A phenylalanine in a loop of the target, a bacterial HIT family hydrolase, sat at the heart of the site, with two acidic residues nearby. The binder was a 124-residue nanobody, numbered here sequentially rather than by an antibody scheme. Every structure and outcome described came from computational prediction, not measurement.

Target sequence: MTIFSKIINREIPSYKIAENDKFYAFLDVFPITHGHVLVVPKMEVDKFYEVPDAYLSEILVFAKPIAKAIEQAFPCNRVGSAIIGIEVPHAHLHLVPINNADDLNFTRGKITVTEDELKTAQEKILAYYRNL

Starting nanobody: DVQLVESGGGLVQPGGSLRLSCAASGFTFSTYSMSWFRQAPGKEREFIGAITPRAGSTYYAVSEKGRFTISRDNSKNTLYLQMNSLRPEDTAVYYCAAIEYGLYPGREENYDYWGQGTLVTVSS

Folding the sequences together gives this model.
């Protein structure tokens, strides 16, 4: 059972952004920029492109209003996206506030955030998400 | 049995450098985030920083940025802390700890495994 499965099952806490019957979205606690969100399918599949078509066809539609909320909540040019999946063997989509291509850089060190900053980020995103 | 064993502590002069090691056994090291904490005399234990699984990206407490570098060698199941420009206030027992990626690394209760600690004394 991956850590993301434990988060989905509420066995451990997360900074939840959104959820439906297939997907769960929450703040990355090792963000590359402020407002970095992970979107995960509610199934434990290691590689993203091994996720069943029924989930793959819907994940970006689920992510779209979340990305809009992130863009409004943080000073950024846009929300960039990436699929990598090396650190956790559970398929996930990154939604990252960026101002240039270099902000979408997973080889740099992560930025430093406090729990208060994560809670504030969560509240800001949710405020915009719920008005969509 | 899971063991985390820190080493490399000792006496060092202000301005000096020291490299700590943490040898891990009894769990799949490469799948865990690894962290360093320290506890100075009379103080609460504090988070220094963490490194993510596998390839390893680093995350540091705000106060420790710039002087300390965390690295890992998954082939040796070893976590490292390189400490430069040491100051007397860095005197503490230094602990390594293992946490699943995705949990906030700054909370001690989130950690599955802890080492026994190694003493670093910074004194002239």
């Amino acid at each position: 059972m991956t850590i993301f499965s434990k988060i989905i099952n509420r066995e451990i806490p997360s900074y939840k952004i959104a959820e439906n019957d297939k997907f769960y979205a929450f703040l990355d606690v090792f963000p590359i920029t402020h407002g970095h969100v992970l979107v995960v399918p509610k199934m434990e599949v290691d590689k993203f492109y091994e996720v069943p078509d029924a989930y793959l066809s819907e994940i970006l539609v689920f992510a779209k209003p979340i990305a809009k909320a992130i863009e409004q909540a943080f000073p950024c040019n846009r929300v960039g996206s990436a699929i990598i999946g090396i650190e956790v063997p559970h398929a996930h989509l990154h939604l990252v506030p960026i101002n240039n291509a270099d902000d979408l850089n997973f080889t740099r060190g992560k930025i430093t955030v406090t729990e208060d900053e994560l809670k504030t980020a969560q509240e800001k995103i949710l405020a915009y998400y719920r008005n969509l | 049995d899971v063991q985390l064993v820190e080493s490399g502590g000792g006496l060092v002069q202000p301005g000096g450098s020291l490299r700590l090691s943490c040898a891990a056994s009894g769990f799949t090291f490469s799948t865990y985030s690894m962290s360093w904490f320290r506890q100075a005399p009379g103080k609460e234990r504090e988070f220094i920083g963490a490194i993510t699984p596998r390839a390893g990206s680093t995350y540091y407490a705000v106060s420790e940025k710039g002087r300390f570098t965390i690295s890992r060698d998954n082939s040796k199941n070893t976590l490292y802390l390189q400490m430069n420009s040491l100051r007397p206030e860095d005197t503490a027992v230094y602990y390594c700890a293992a946490i699943e990626y995705g949990l906030y690394p700054g909370r001690e209760e989130n950690y599955d495994y802890w080492g026994q600690g190694t003493l670093v004394t910074v004194s002239s």

Each step made one or two swaps in the parent, the best design up to that point.

Bearing P53R+L103A, the binder was predicted to bind far less strongly, and the parent stood. P53 in CDR2 had only grazed target E87, while L103 in CDR3 had rested against target I3 and I12. The variant could not be placed reliably, so the cause may have been the lost hydrophobic bulk, the replacement of a loop-stiffening proline, or both.

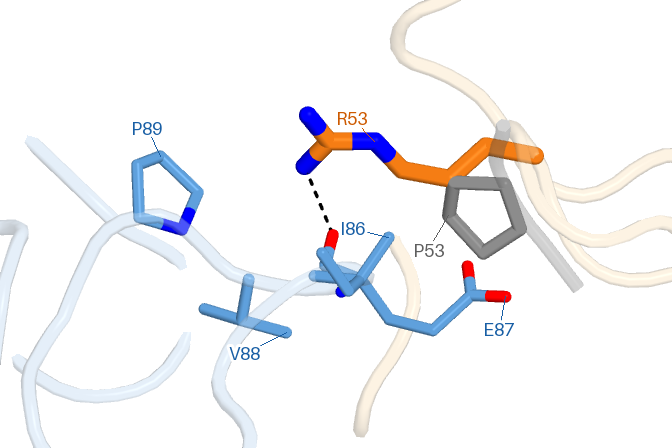
Binder swap P53R near target I86, E87 and V88, with the old side chain gray, the new one orange and target residues blue. Here and below, any dashes link polar atoms that lie close in one sampled model; the text goes by what most predictions agree on, which may be fewer bonds.

The binder bearing G102F+L103M was modelled to engage the target about as tightly as the parent, and was not kept. G102 in CDR3 had brushed target I3 and V29, whereas phenylalanine reached target F4, I7, F26, D28 and L38. M103 held target I12 and traded I3 for P13. In CDR2, R54 shifted its packing from target I86 to E87, while A50 stopped packing against target F30, and T52 against E87. Those losses may have offset the new hydrophobic contact.

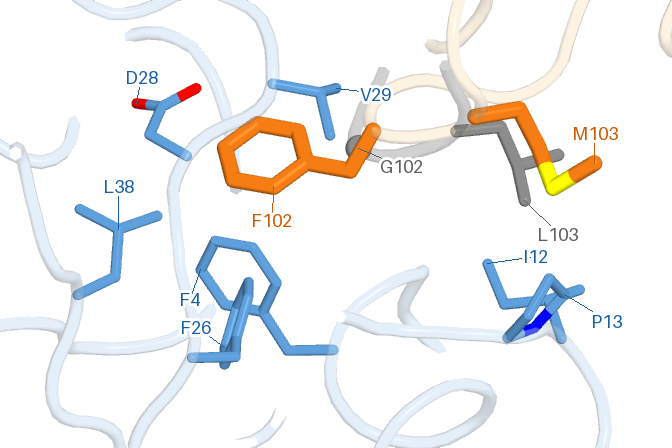
Binder swaps G102F+L103M among target F4, I12, P13, F26, D28 and L38.

With Y101I+Y104T on the binder, predicted affinity fell far below the parent's. In CDR3, Y101 had hydrogen-bonded to target D28 and E87 and lain against F30 and V88. Y104 had bonded to the backbone of target V113 and covered T114, E115 and L118. The shorter replacements probably could not span these surfaces, though no dependable pose emerged to show it.

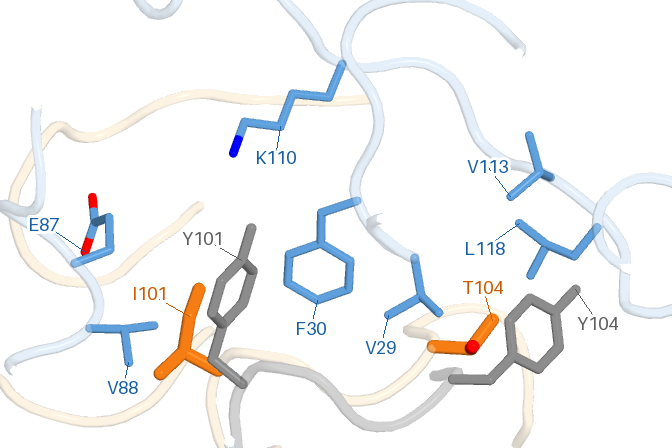
Binder swaps Y101I+Y104T with target F30, E87, V88, V113 and L118.

What happened to computed binding with Y101W alone was that it went down. Tryptophan remained aromatic, but was bulkier and lacked the hydroxyl suited to target D28 and E87. Its placement was uncertain, so a need for tyrosine's particular shape and hydroxyl was only an inference.

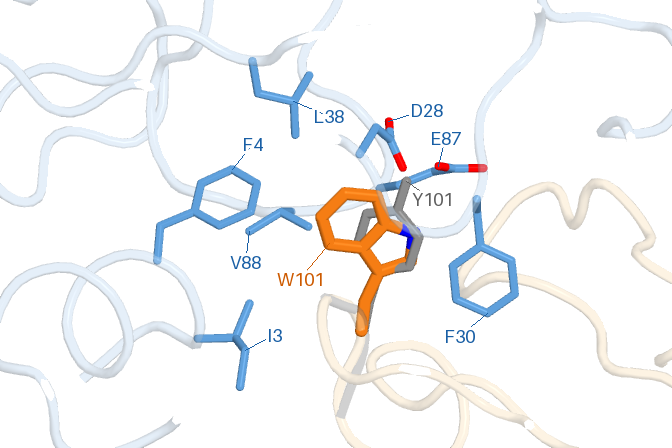
Binder swap Y101W beside target D28, F30, E87 and V88.

Once T58E+G102M was introduced, the binder was predicted to bind far more loosely. T58 in CDR2 had paired its backbone with that of target K110, and G102 had made only glancing contact. The variant had no settled pose, and these old contacts did not explain so large a loss.

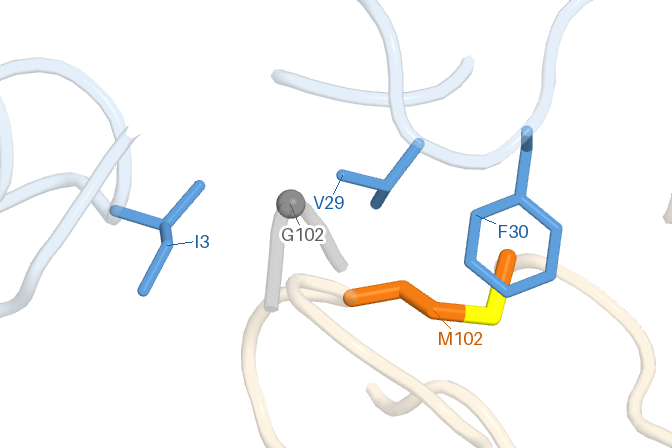
Binder swap G102M, laid onto the parent's pose, near target I3, V29 and F30.

As for S57M+Y101N, it was expected to bind worse, again leaving the parent in place. S57 in CDR2 had hydrogen-bonded to the backbone of target F106 and touched K110. Methionine lacked that hydroxyl, and asparagine removed the ring that had met target F30 and V88. Either could have mattered, and the new contacts could not be trusted.

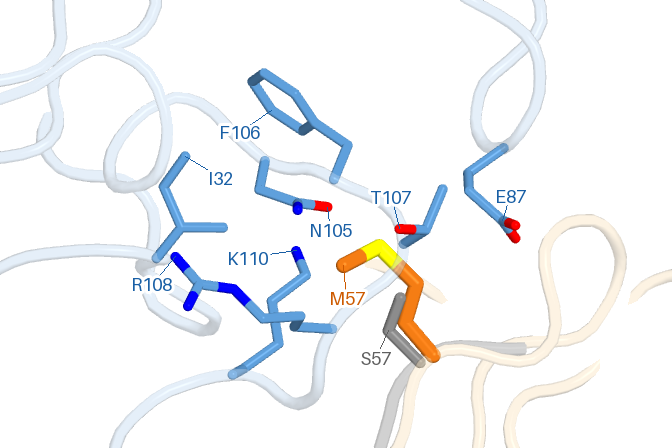
Binder swap S57M beside target N105, F106, T107 and K110.

Bearing S30D+Y59M, the binder was predicted to bind more strongly and became the parent. Binder position 30, in CDR1, made no steady contact before or after. In CDR2, M59 retained the tyrosine's packing against target F30, I111 and T112, but gave up its hydrogen bond to the V113 backbone. A flexible nonpolar chain may have fitted this patch better, although neither swap was tested alone.

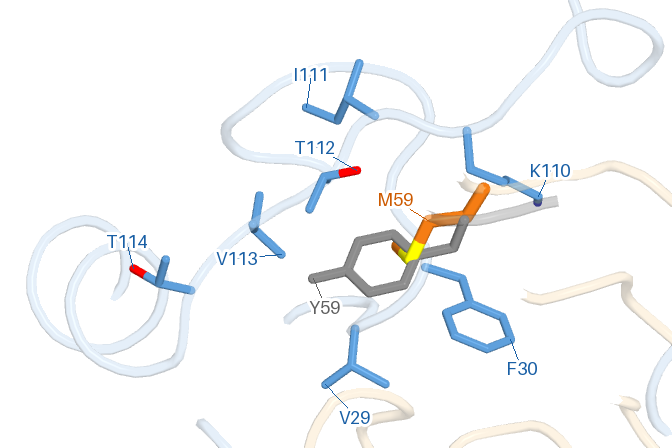
Binder swap Y59M with target F30, K110, I111, T112 and V113.

The binder bearing T52G+T58W was modelled to engage the target less tightly than this parent, and was dropped. T52 in CDR2 had touched target F30 and hydrogen-bonded to E87, and glycine did neither. W58 preserved the backbone pairing with target K110 and spread over T107, R108 and G109. However, binder S57 lost its bond to target F106, binder Y101 its bond to target E87, and binder M59 its packing against target T112. The added surface apparently did not repay these losses.

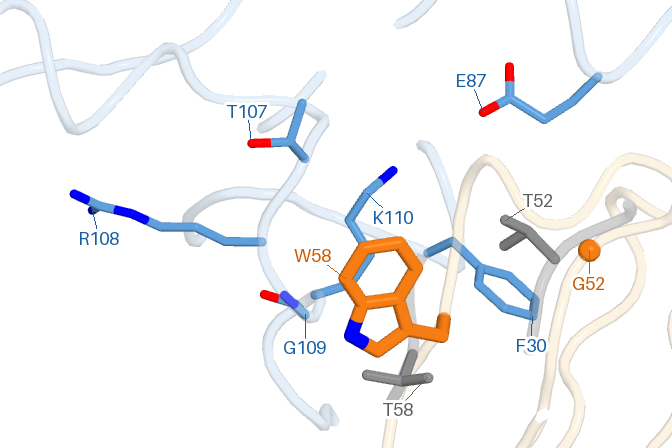
Binder swaps T52G+T58W with target F30, E87 and T107 through K110.

With M59F+L103W on the binder, predicted affinity decreased, so the parent stayed. F59 met target F30 and K110, but no longer I111 and T112. W103 lay against target I12 and P13 instead of I3 and I12. Both larger side chains thus gave up an isoleucine partner, and either may have been the poorer fit.

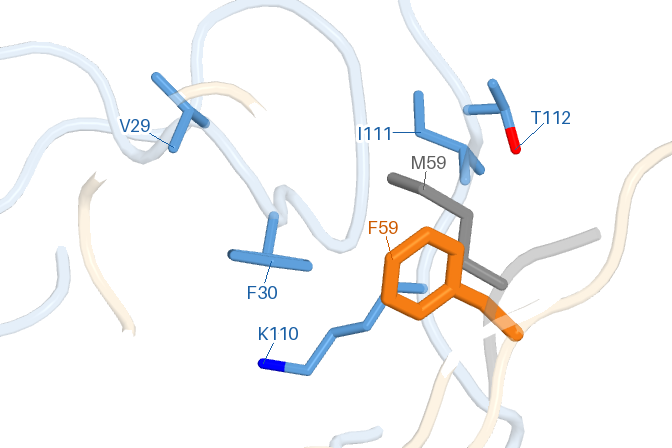
Binder swap M59F near target F30, K110, I111 and T112.

Computed binding with S33A went up, and the swap was carried forward. This CDR1 residue only skimmed target F30, whether as serine or alanine, so the contacts did not account for the gain. Removing a hydroxyl beside a nonpolar ring may have made burial easier.

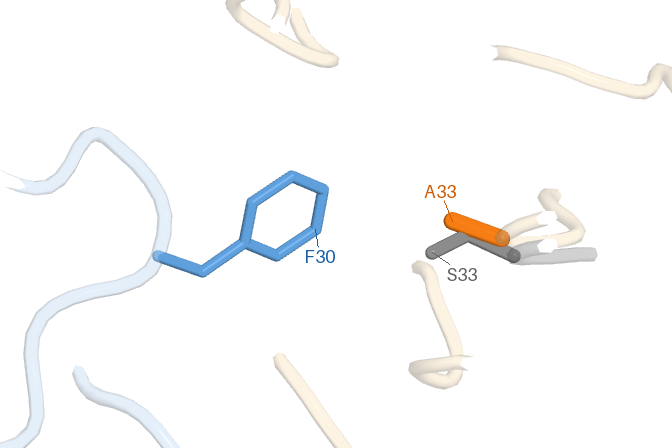
Binder swap S33A next to target F30.

Once T52R+L103F was introduced, the binder was predicted to bind more tightly, and both swaps joined the parent. Threonine had reached one of the two acids, E87, whereas R52 formed salt bridges with both target D28 and E87. It also bonded to the backbone of target F30 and lay against F30 and F106, an acidic, aromatic setting well suited to arginine. L103 had by then been packing only against target I12, and F103 recovered I3 as well.

Nearby, binder S57 gained bonds to the backbone of target N105 and F106, while binder S57, T58 and M59 lost contacts with target K110. The gain belonged to the pair, since neither swap was made separately.

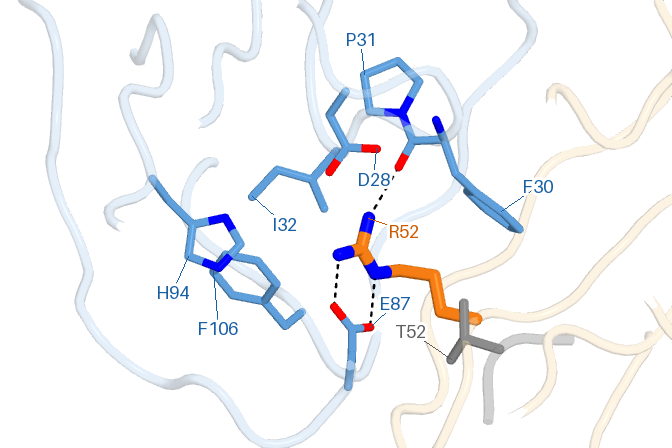
Binder swap T52R among target D28, F30, E87 and F106.

As for R52F, it was expected to bind far worse and was discarded. Phenylalanine offered a flat surface to target F30 and F106, but no charge for D28 and E87 and no hydrogen-bond donor. No reliable pose remained, and the loss suggested that packing alone was insufficient here.

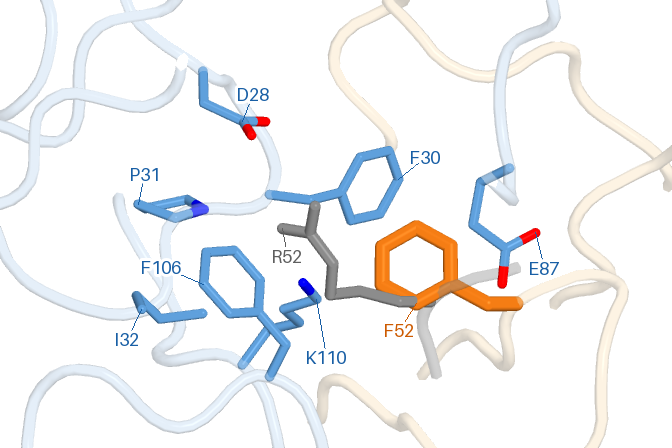
Binder swap R52F with target D28, F30, E87 and F106.

Bearing Y104H, the binder was predicted to bind far less strongly, so tyrosine stayed. It had bonded to the backbone of target V113 and lain along V113, T114, E115 and L118. The smaller, more polar histidine probably could not supply both reach and coverage, though its own contacts were unresolved.

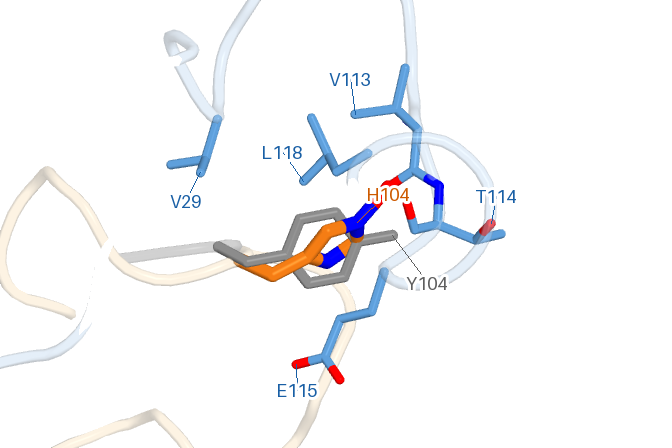
Binder swap Y104H beside target V113, T114, E115 and L118.

The binder bearing A55E+R107H was modelled to engage the target far less tightly than the parent. A55 in CDR2 had rested on target F106, and R107 in CDR3 had formed a salt bridge with target E115. Glutamate would have put negative charge by a ring and near target E87, while the mostly neutral histidine would have weakened the ion pair. Neither explanation could be checked without a credible pose.

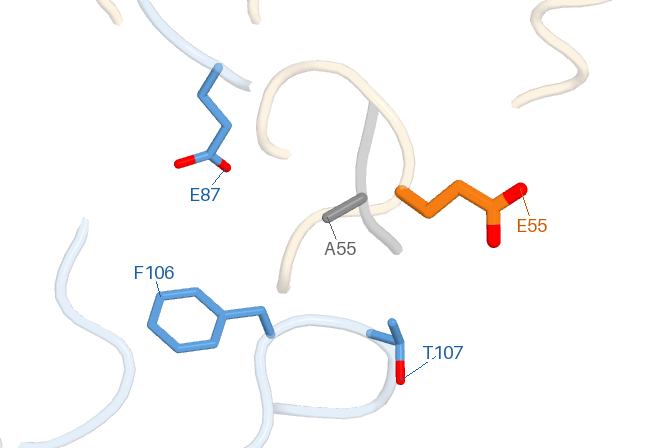
Binder swap A55E, laid onto the parent's pose, near target E87, F106 and T107.

With R52H+G102W on the binder, predicted affinity dropped sharply relative to the parent, and the pose changed. H52 still touched target F30 and hydrogen-bonded to E87, but both salt bridges and the F106 contact were gone. W102 pressed against target I3 and F30. Lost charge, added bulk or both could have moved the binder.

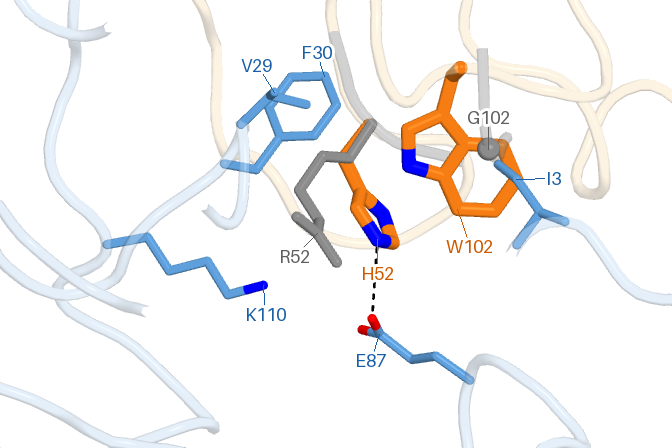
Binder swaps R52H+G102W, with the parent laid onto the new pose, near target I3, F30 and E87.

The best design carried S30D+S33A+T52R+Y59M+L103F. It was predicted to bind far better than the starting nanobody, with a confidently modelled interface.

Final nanobody: DVQLVESGGGLVQPGGSLRLSCAASGFTFDTYAMSWFRQAPGKEREFIGAIRPRAGSTMYAVSEKGRFTISRDNSKNTLYLQMNSLRPEDTAVYYCAAIEYGFYPGREENYDYWGQGTLVTVSS

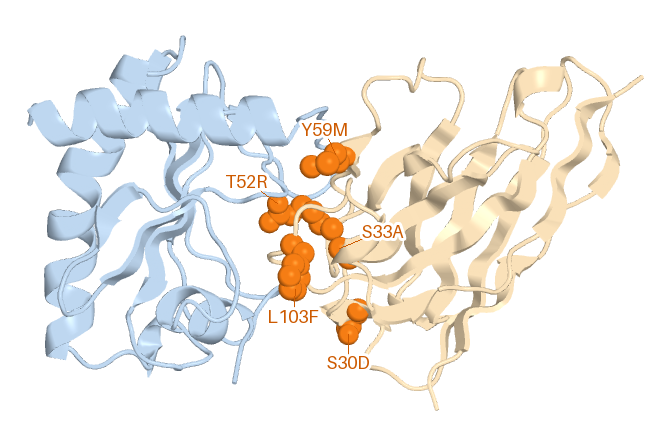
The whole final complex, with the target pale blue, the binder pale orange and side chains that differ from the start as orange spheres.

The predictions favored a binder that surrounded target F30 while satisfying the acids D28 and E87. Binder R52 and Y101 did both, with A50, M59 and P105 adding nonpolar contact, and alanine was preferred to serine at binder position 33. Farther out, the favored design had tyrosine at 104 along target V113 to L118, a hydrophobic residue at 103 spanning target I3 and I12, and arginine at 107 opposite target E115. Small side chains at binder 55 and 57 sat against target F106, while the backbone of binder 57, 58 and 60 paired with the target loop running from F106 to I111.

The predictions most clearly disfavored phenylalanine at binder 52, tryptophan at 101 and histidine at 104, each tested alone. Paired swaps also cautioned against shortening the residues at 52, 101 or 103, and showed no net benefit from added bulk at 58 or 102, even where it touched more of the target.